Researcher: How does a nanobody grip a surface where exposed hydrophobic side chains lie among charged residues and loop backbone that needs hydrogen-bond partners? That is the problem at this site on a WYL domain-containing protein from Cloacibacterium sp.

The target sequence is: MTLQEIQAAIEEHGNNFVQITFLNGSIIRCVLRDAYPAHPNDPRGYTEPYFYVTRIDVDQNPIEKFNCSEVQEIEAI

The starting nanobody is: QVQLVETGGGLVQAGGSLRLSCAASGNISSIDIMGWFRQAPGKQRELVAAITRDGNKLYADSVKGRFTISRDNTKGSVYLQMNSLKPEDTAVYYCAALLFIGTTRATRYWGRGTQVTVSS

Predicted starting complex, target first:
């Protein structure tokens, strides 16, 4: 998905649970947080648009970052 | 800091019901997501149910239709009504609270757990 599509999903779903299907076929259940544009010269190496989620299906660190391009679909649960 | 205390566990026959309660204390206004996890001996801790501040609910497939999560934001309490219990539901049940701290941080707190034993 694009940055704009991820931003629209954040606005649509708010703090509700969603399911994300990734291009590699993996699936997570989470709450969408914030999305950010890429910067071409980012010293951290964030060269693609990215977003954060709060994971609820894991035992450890609940905040995770993904590139927008990894996402196939976001659905309400 | 947040502290979580579970109550309502015990021994019950298959087909029976139990209601778990979890009381939060401390900085309860910062709690975003509350939920229940369970761990059977020799297994990984797994999500059972979760509920957002706004009342949006999520269930593990194994418990859908049998368990109901609910929440009281004013008291900082979360509840799990467990109906049609099976021996497979035997586990220690843990209350969990997730506090969102800014844009990229969260902290998860765990209760001590309460034993649920379902006899055949």
């Amino acid at each position: 998905m694009t940055l704009q599509e991820i931003q629209a999903a954040i606005e649509e779903h708010g703090n509700n649970f969603v399911q994300i299907t990734f291009l590699n076929g993996s699936i997570i259940r989470c709450v969408l947080r914030d999305a950010y544009p890429a910067h071409p010269n980012d010293p951290r190496g964030y060269t693609e648009p990215y977003f954060y989620v709060t994971r609820i299906d894991v035992d450890q660190n609940p905040i995770e970052k993904f590139n927008c391009s990894e996402v196939q679909e976001i659905e309400a649960i | 800091q947040v502290q979580l205390v579970e109550t309502g566990g015990g021994l019950v026959q298959a087909g029976g019901s139990l209601r778990l309660s979890c009381a939060a204390s401390g900085n309860i206004s910062s709690i975003d997501i509350m939920g229940w996890f369970r761990q059977a001996p020799g297994k990984q801790r797994e999500l059972v149910a979760a509920i957002t501040r706004d009342g949006n609910k999520l269930y593990a497939d194994s418990v859908k239709g049998r368990f109901t999560i609910s929440r009281d934001n004013t008291k900082g309490s979360v509840y799990l009504q467990m109906n049609s219990l099976k021996p497979e539901d035997t586990a220690v049940y843990y209350c969990a609270a997730l506090l969102f701290i800014g844009t990229t941080r969260a902290t998860r707190y765990w209760g001590r757990g309460t034993q649920v034993t379902v006899s055949s």

Modeller: It has to cover the greasy patches without stranding the polar groups beside them. The structures and binding effects here, however believable, are computed rather than measured. Numbering runs sequentially along each chain, not by an antibody scheme. Each variant is made from, and compared with, the reference, the best design so far.

Researcher: Take I33→W + D54→H + N56→Y. In CDR1, I33 rests on target F17 and I56. In CDR2, D54 grazes target N15, while N56 lies against target N16 and F17, hydrogen-bonding to the latter's backbone. What is the expected affinity change?

Modeller: A large decrease. No reliable bound arrangement emerges, so there are no new contacts to interpret. The added rings may crowd the surface around target F17, but no single mutation can be blamed.

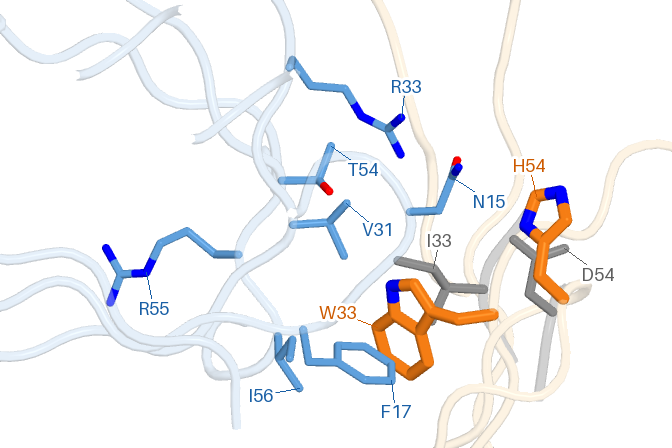
I33→W + D54→H near target N15, F17 and I56, with old side chains gray, new ones orange and target residues blue. The close-ups each come from a single predicted structure, whose polar contacts are dashed; the discussion ignores those that don't recur across predictions.

Researcher: G102 in CDR3 has no lasting contact with the target. Does G102→S enhance predicted binding?

Modeller: Yes, and this variant becomes the reference. Serine makes no lasting contact either, but binder T103 now settles against target Y52, while binder I33 loses target I56. Serine is less flexible than glycine, so it may help indirectly by shaping the loop.

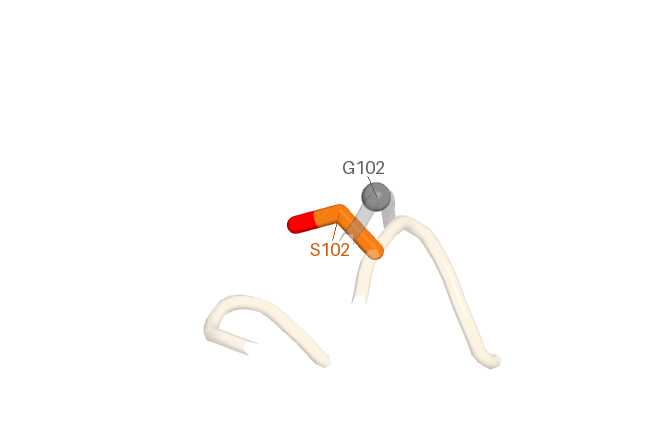
G102→S, with no target residue near enough to be drawn.

Researcher: L58 in CDR2 nestles among target F17, R29, I56 and I77. Is modelled binding worse or better with L58→E?

Modeller: Worse. Glutamate keeps those neighbours and adds a salt bridge to target R29. That pairing probably fails to repay the cost of taking a carboxylate out of water into mostly hydrophobic surroundings.

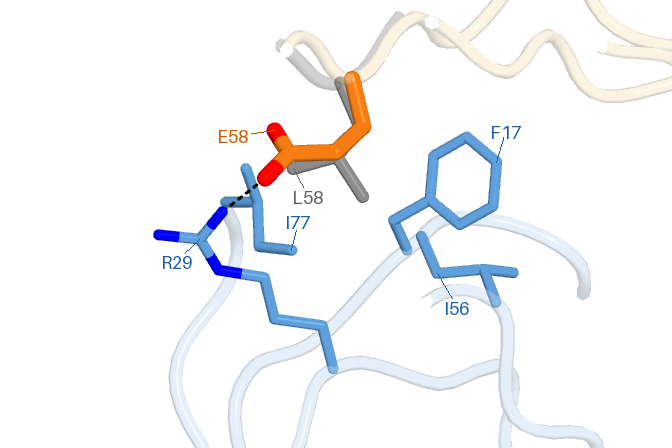
L58→E among target F17, R29, I56 and I77.

Researcher: D32 in CDR1 forms a salt bridge with target R33. What affinity change is expected for D32→S?

Modeller: None to speak of. The bridge goes, and contacts shift elsewhere: binder T52 gains a hydrogen bond to target N16, for example, while binder T103 loses one to target D34. Either the bridge is worth little or the shifts compensate.

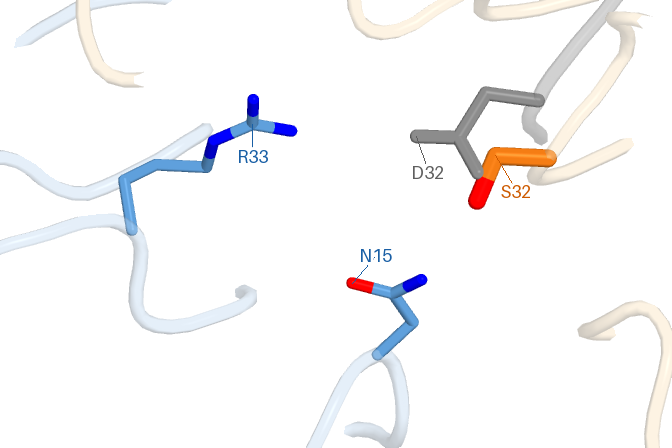
D32→S near target N15 and R33.

Researcher: T104 in CDR3 leans on target Y52. Is T104→Y predicted to enhance binding?

Modeller: No, binding is about the same. Tyrosine keeps that contact and hydrogen-bonds to target Y36, perhaps only replacing a bond to water. Neutral changes like this are not carried forward.

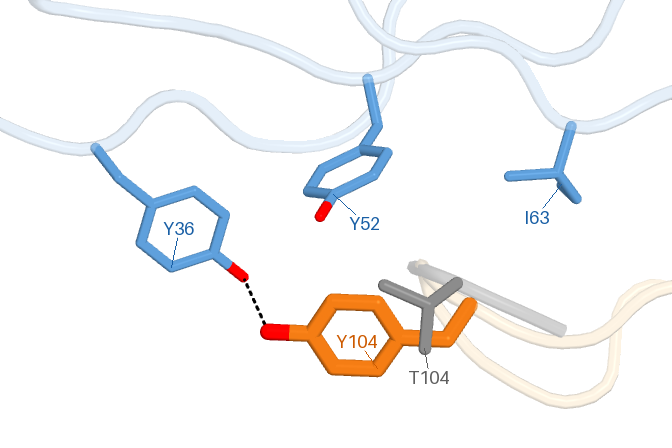
T104→Y beside target Y36, Y52 and I63.

Researcher: F100 in CDR3 lies against target R33. Is computed binding worse or better with F100→W?

Modeller: Neither. Tryptophan rests on the same arginine, and binder T103 picks up target Y36. Either aromatic ring seems to offer the arginine an adequate face.

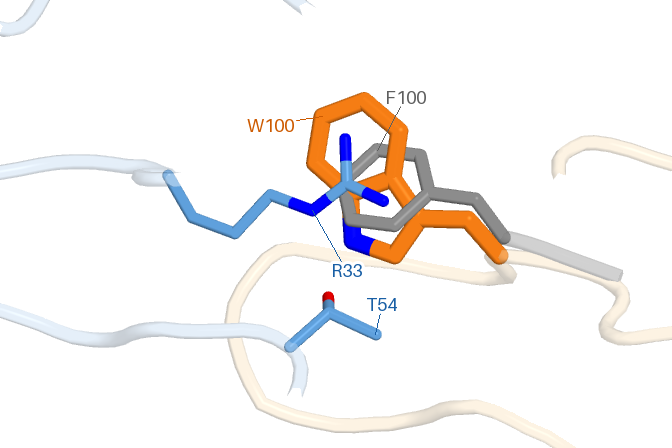
F100→W beside target R33 and T54.

Researcher: Consider N56→R + L58→T + F100→M. Binder N56 touches target N16 and bonds to the F17 backbone, L58 sits among target F17, R29, I56 and I77, and F100 meets target R33. What is the expected affinity change?

Modeller: A decrease. Arginine keeps target N16 but loses the backbone bond, threonine retains only target F17, and methionine scarcely reaches target R33. Binder T103 also loses its bond to target D34 and its packing against Y52. Any of these losses could contribute.

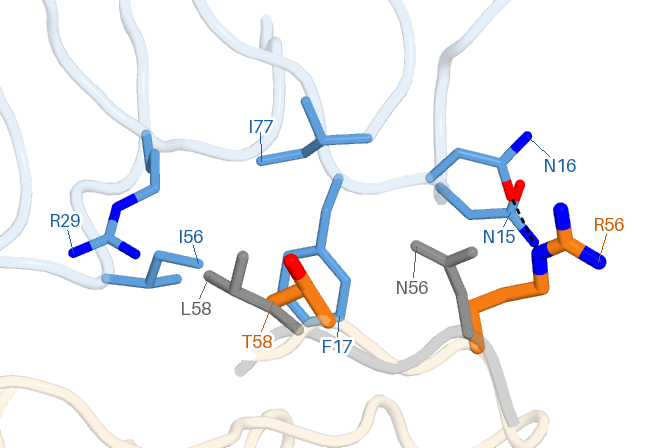
N56→R + L58→T near target N16, F17, R29, I56 and I77.

Researcher: R108 in CDR3 hydrogen-bonds to the backbone of target R55 and V58. Does R108→D enhance predicted binding?

Modeller: No, it reduces it sharply. Those bonds vanish, and aspartate only brushes target D59 and Q60. A likely cause is negative charge placed beside a target loop that already carries D57 and D59.

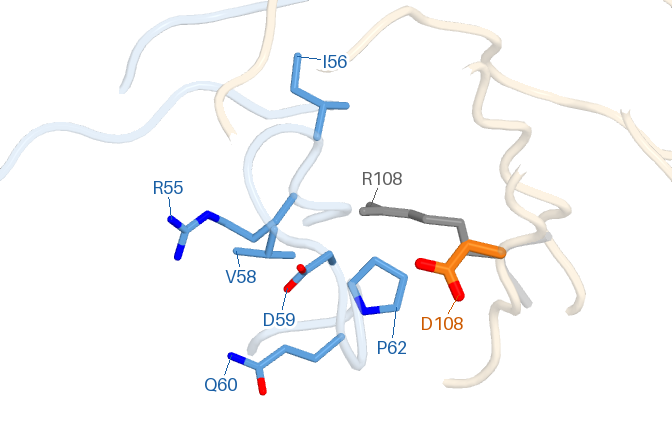
R108→D beside target R55, V58, D59 and Q60.

Researcher: Back to binder T104, resting on target Y52. Is modelled binding worse or better with T104→L?

Modeller: Essentially unchanged. Leucine lies on the same ring, and binder I33 regains target I56. Threonine, tyrosine and leucine all serve, suggesting an undemanding contact.

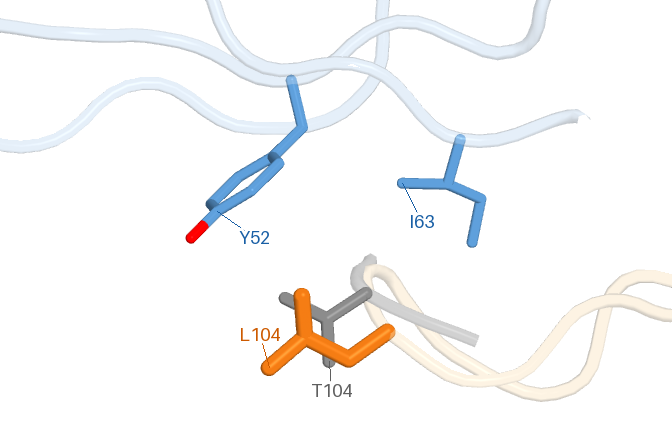
T104→L near target Y52 and I63.

Researcher: R108→M also replaces the arginine that bonds to the backbone of target R55 and V58. What is the expected affinity change?

Modeller: None of note. Methionine gives up those bonds but lies against target P62, and binder I33 regains target I56. Packing can apparently substitute for the bonds, so aspartate's trouble probably comes from its charge and its lack of replacement contacts.

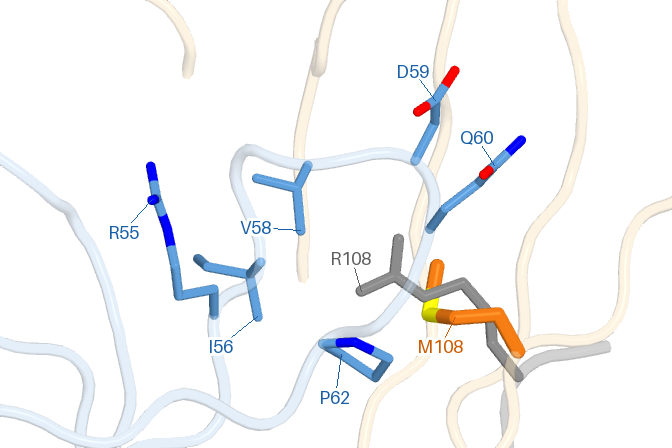
R108→M beside target R55, V58 and P62.

Researcher: Binder N56 touches target N16 and bonds to the backbone of target F17. Does N56→D enhance computed binding?

Modeller: No, it is about unaltered. Aspartate, similar in shape, preserves the bond and contacts both residues. Binder F100 gains target V31 and T54, while the salt bridge to target R33 and the hydrogen bond to target D34 drop out. A short polar group seems sufficient here, charged or not.

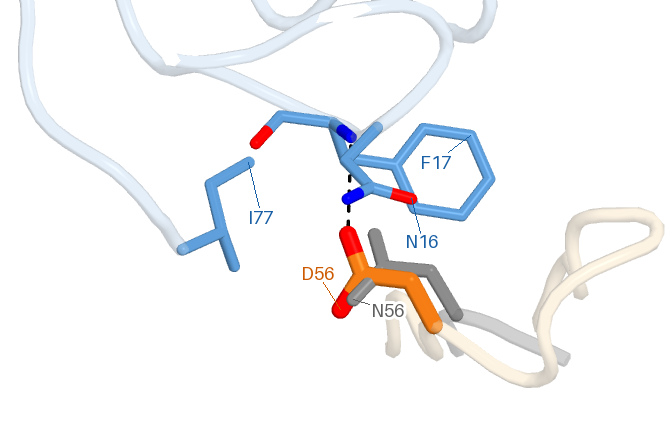
N56→D near target N16, F17 and I77.

Researcher: Binder L58 occupies the patch formed by target F17, R29, I56 and I77. Is predicted binding worse or better with L58→F?

Modeller: Neither. Phenylalanine keeps the same partners. Elsewhere, binder F100 gains target V31 and T54, and binder D32 loses its salt bridge. Set beside glutamate, this suggests that hydrophobic character matters more here than exact shape.

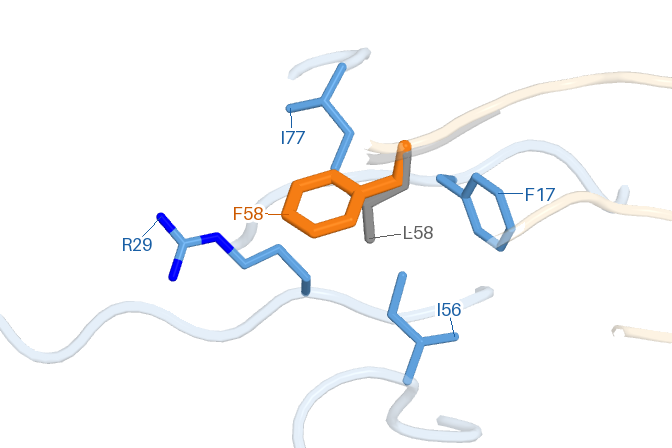
L58→F among target F17, R29, I56 and I77.

Researcher: I51 in CDR2 only skims target F17. What affinity change is expected for I51→V?

Modeller: None to speak of. Valine is just as marginal a contact, so the removed carbon probably does little for the interface.

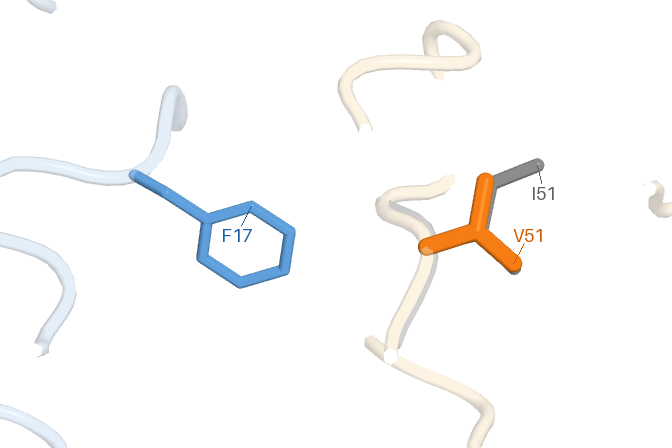
I51→V near target F17.

Researcher: N56→F puts a ring where asparagine meets target N16 and bonds to the F17 backbone. Does it enhance modelled binding?

Modeller: No, it reduces binding. The ring still touches target N16, but cannot make the hydrogen bond. Since aspartate keeps that bond and is tolerated, its loss is the likely cause.

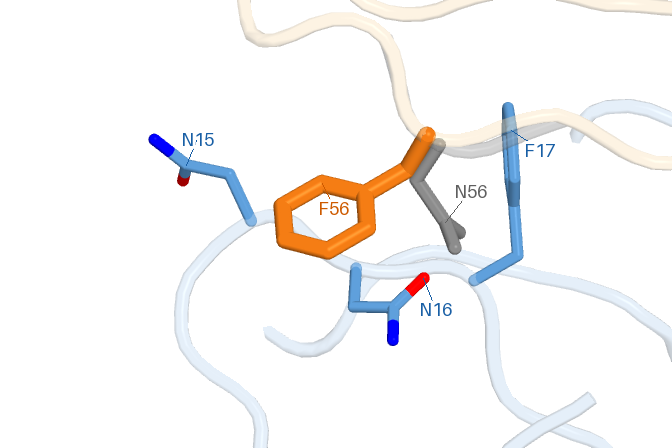
N56→F beside target N15, N16 and F17.

Researcher: Now I33→V + T103→V + R105→D. Binder I33 rests on target F17. In CDR3, T103 lies against target D34 and Y52, hydrogen-bonding to D34, and R105 grazes target I63. Is predicted binding worse or better?

Modeller: Better, and all three join G102→S in the reference. Binder V33 reaches both target F17 and I56, V103 keeps only target Y52, and D105 has no stable contact. Binder T52 gains a hydrogen bond to target N16, while binder T104 leaves target Y52. Valine may fit better at position 33, but the contacts give no clear explanation and none of the mutations is isolated.

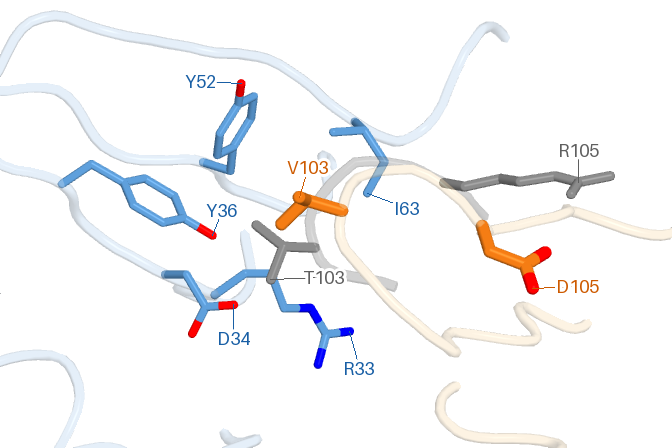
T103→V + R105→D near target D34, Y52 and I63.

Researcher: Take D54→W + F100→L + R108→I. Binder D54 brushes target N16, F100 contacts target R33 and I63, and R108 bonds to the backbone of target R55 and V58. What is the expected affinity change?

Modeller: A decrease. Tryptophan meets target N15, leucine keeps only target R33, and isoleucine trades the backbone bonds for target P62. Binder V33 and framework L47 both lose target I56, and L47 also loses target D57. A looser hold on that loop may explain it, though the responsible mutation is unclear.

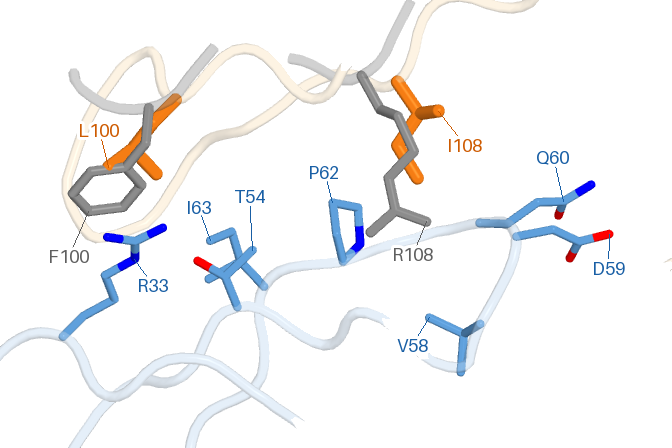
F100→L + R108→I near target R33, V58, P62 and I63.

Researcher: Binder V33 sits on target F17 and I56. T52 in CDR2 bonds to target N16 and touches F17, and L98 in CDR3 meets target T54 and P62. Does V33→F + T52→W + L98→Y enhance predicted binding?

Modeller: No, it greatly reduces it, and the complex is too uncertain to assign contacts. Large rings at positions already touching the target plausibly hold the surfaces apart, though their effects cannot be separated.

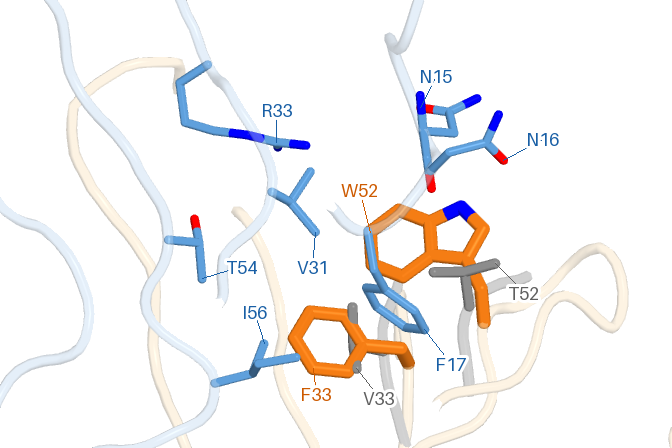
V33→F + T52→W near target N16, F17 and I56.

Researcher: Consider N56→R + V103→I + R108→S. Binder N56 touches target N16 and bonds to the F17 backbone, V103 rests on target Y52, and R108 bonds to the backbone of target R55 and V58. Is computed binding worse or better?

Modeller: Far worse. Arginine hydrogen-bonds to target N16 instead of the F17 backbone, isoleucine stays on target Y52, and serine hardly reaches target P62. Binder V33 and L47 again lose their contacts with the target's I56 loop. Giving up backbone bonds at two separate sites is probably the main cost.

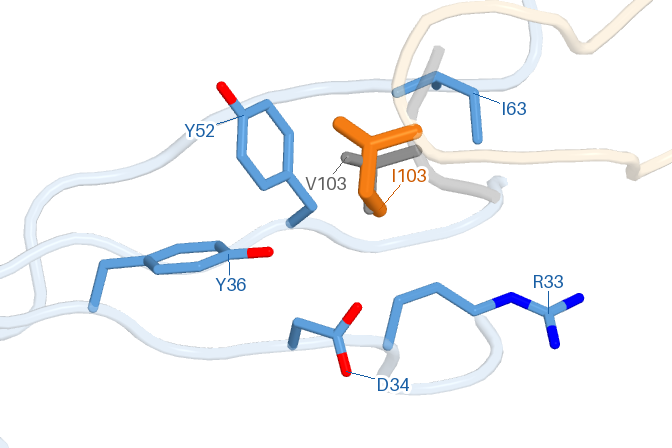
V103→I near target D34, Y36 and Y52.

Researcher: Binder T52 hydrogen-bonds to target N16 and leans on target F17. What is the expected affinity change for T52→N?

Modeller: An increase, so this becomes the reference. Asparagine keeps both interactions and adds a hydrogen bond to the backbone of target N15. Binder F100, V103 and T104 gain target V31, D34 and Y52 respectively, while binder D32 loses its salt bridge and L98 loses target P62. The amide's extra reach plausibly accounts for the gain, although the CDR3 shifts may contribute.

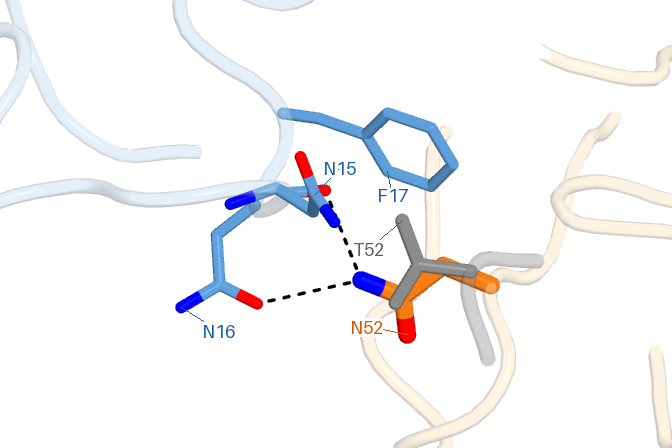
T52→N beside target N15, N16 and F17.

Researcher: Which design is best overall?

Modeller: The one carrying I33→V + T52→N + G102→S + T103→V + R105→D. It is predicted to bind far better than the starting nanobody, with a confidently modelled interface.

Its sequence is: QVQLVETGGGLVQAGGSLRLSCAASGNISSIDVMGWFRQAPGKQRELVAAINRDGNKLYADSVKGRFTISRDNTKGSVYLQMNSLKPEDTAVYYCAALLFISVTDATRYWGRGTQVTVSS

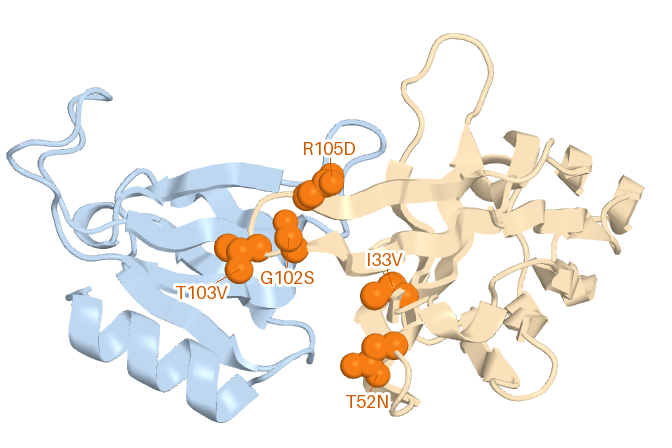
The whole final complex, with the target pale blue, the binder pale orange and side chains that differ from the start as orange spheres.

Researcher: What does this target want from a binder?

Modeller: The predictions favor a close-fitting hydrophobic cover over target F17 and I56, supplied by binder V33, L47, A50 and L58. Position 58 accepts leucine or phenylalanine. Beside that patch they favor short polar side chains that reach target backbone: asparagine at binder 52, and asparagine or aspartate at binder 56.

Along the target's acidic loop, binder R108 bonds to the backbone of R55, V58 and Q60, though methionine does about as well through packing. Framework F37, R45 and W110 gather around target D59, and binder Y59 and D61 engage target R29, but no variant tests those positions. In CDR3, an aromatic residue at 100 suits target R33, V103 and the tolerant position 104 cover target Y52, and serine is favored over glycine at 102 despite having no lasting contact.

The predictions argue against glutamate at binder 58, aspartate at 108, side chains at 56 that give up the backbone bond, and several bulky rings introduced together around target F17. An added salt bridge or hydrogen bond is no guarantee of a gain, because the side chain must also suit its surroundings.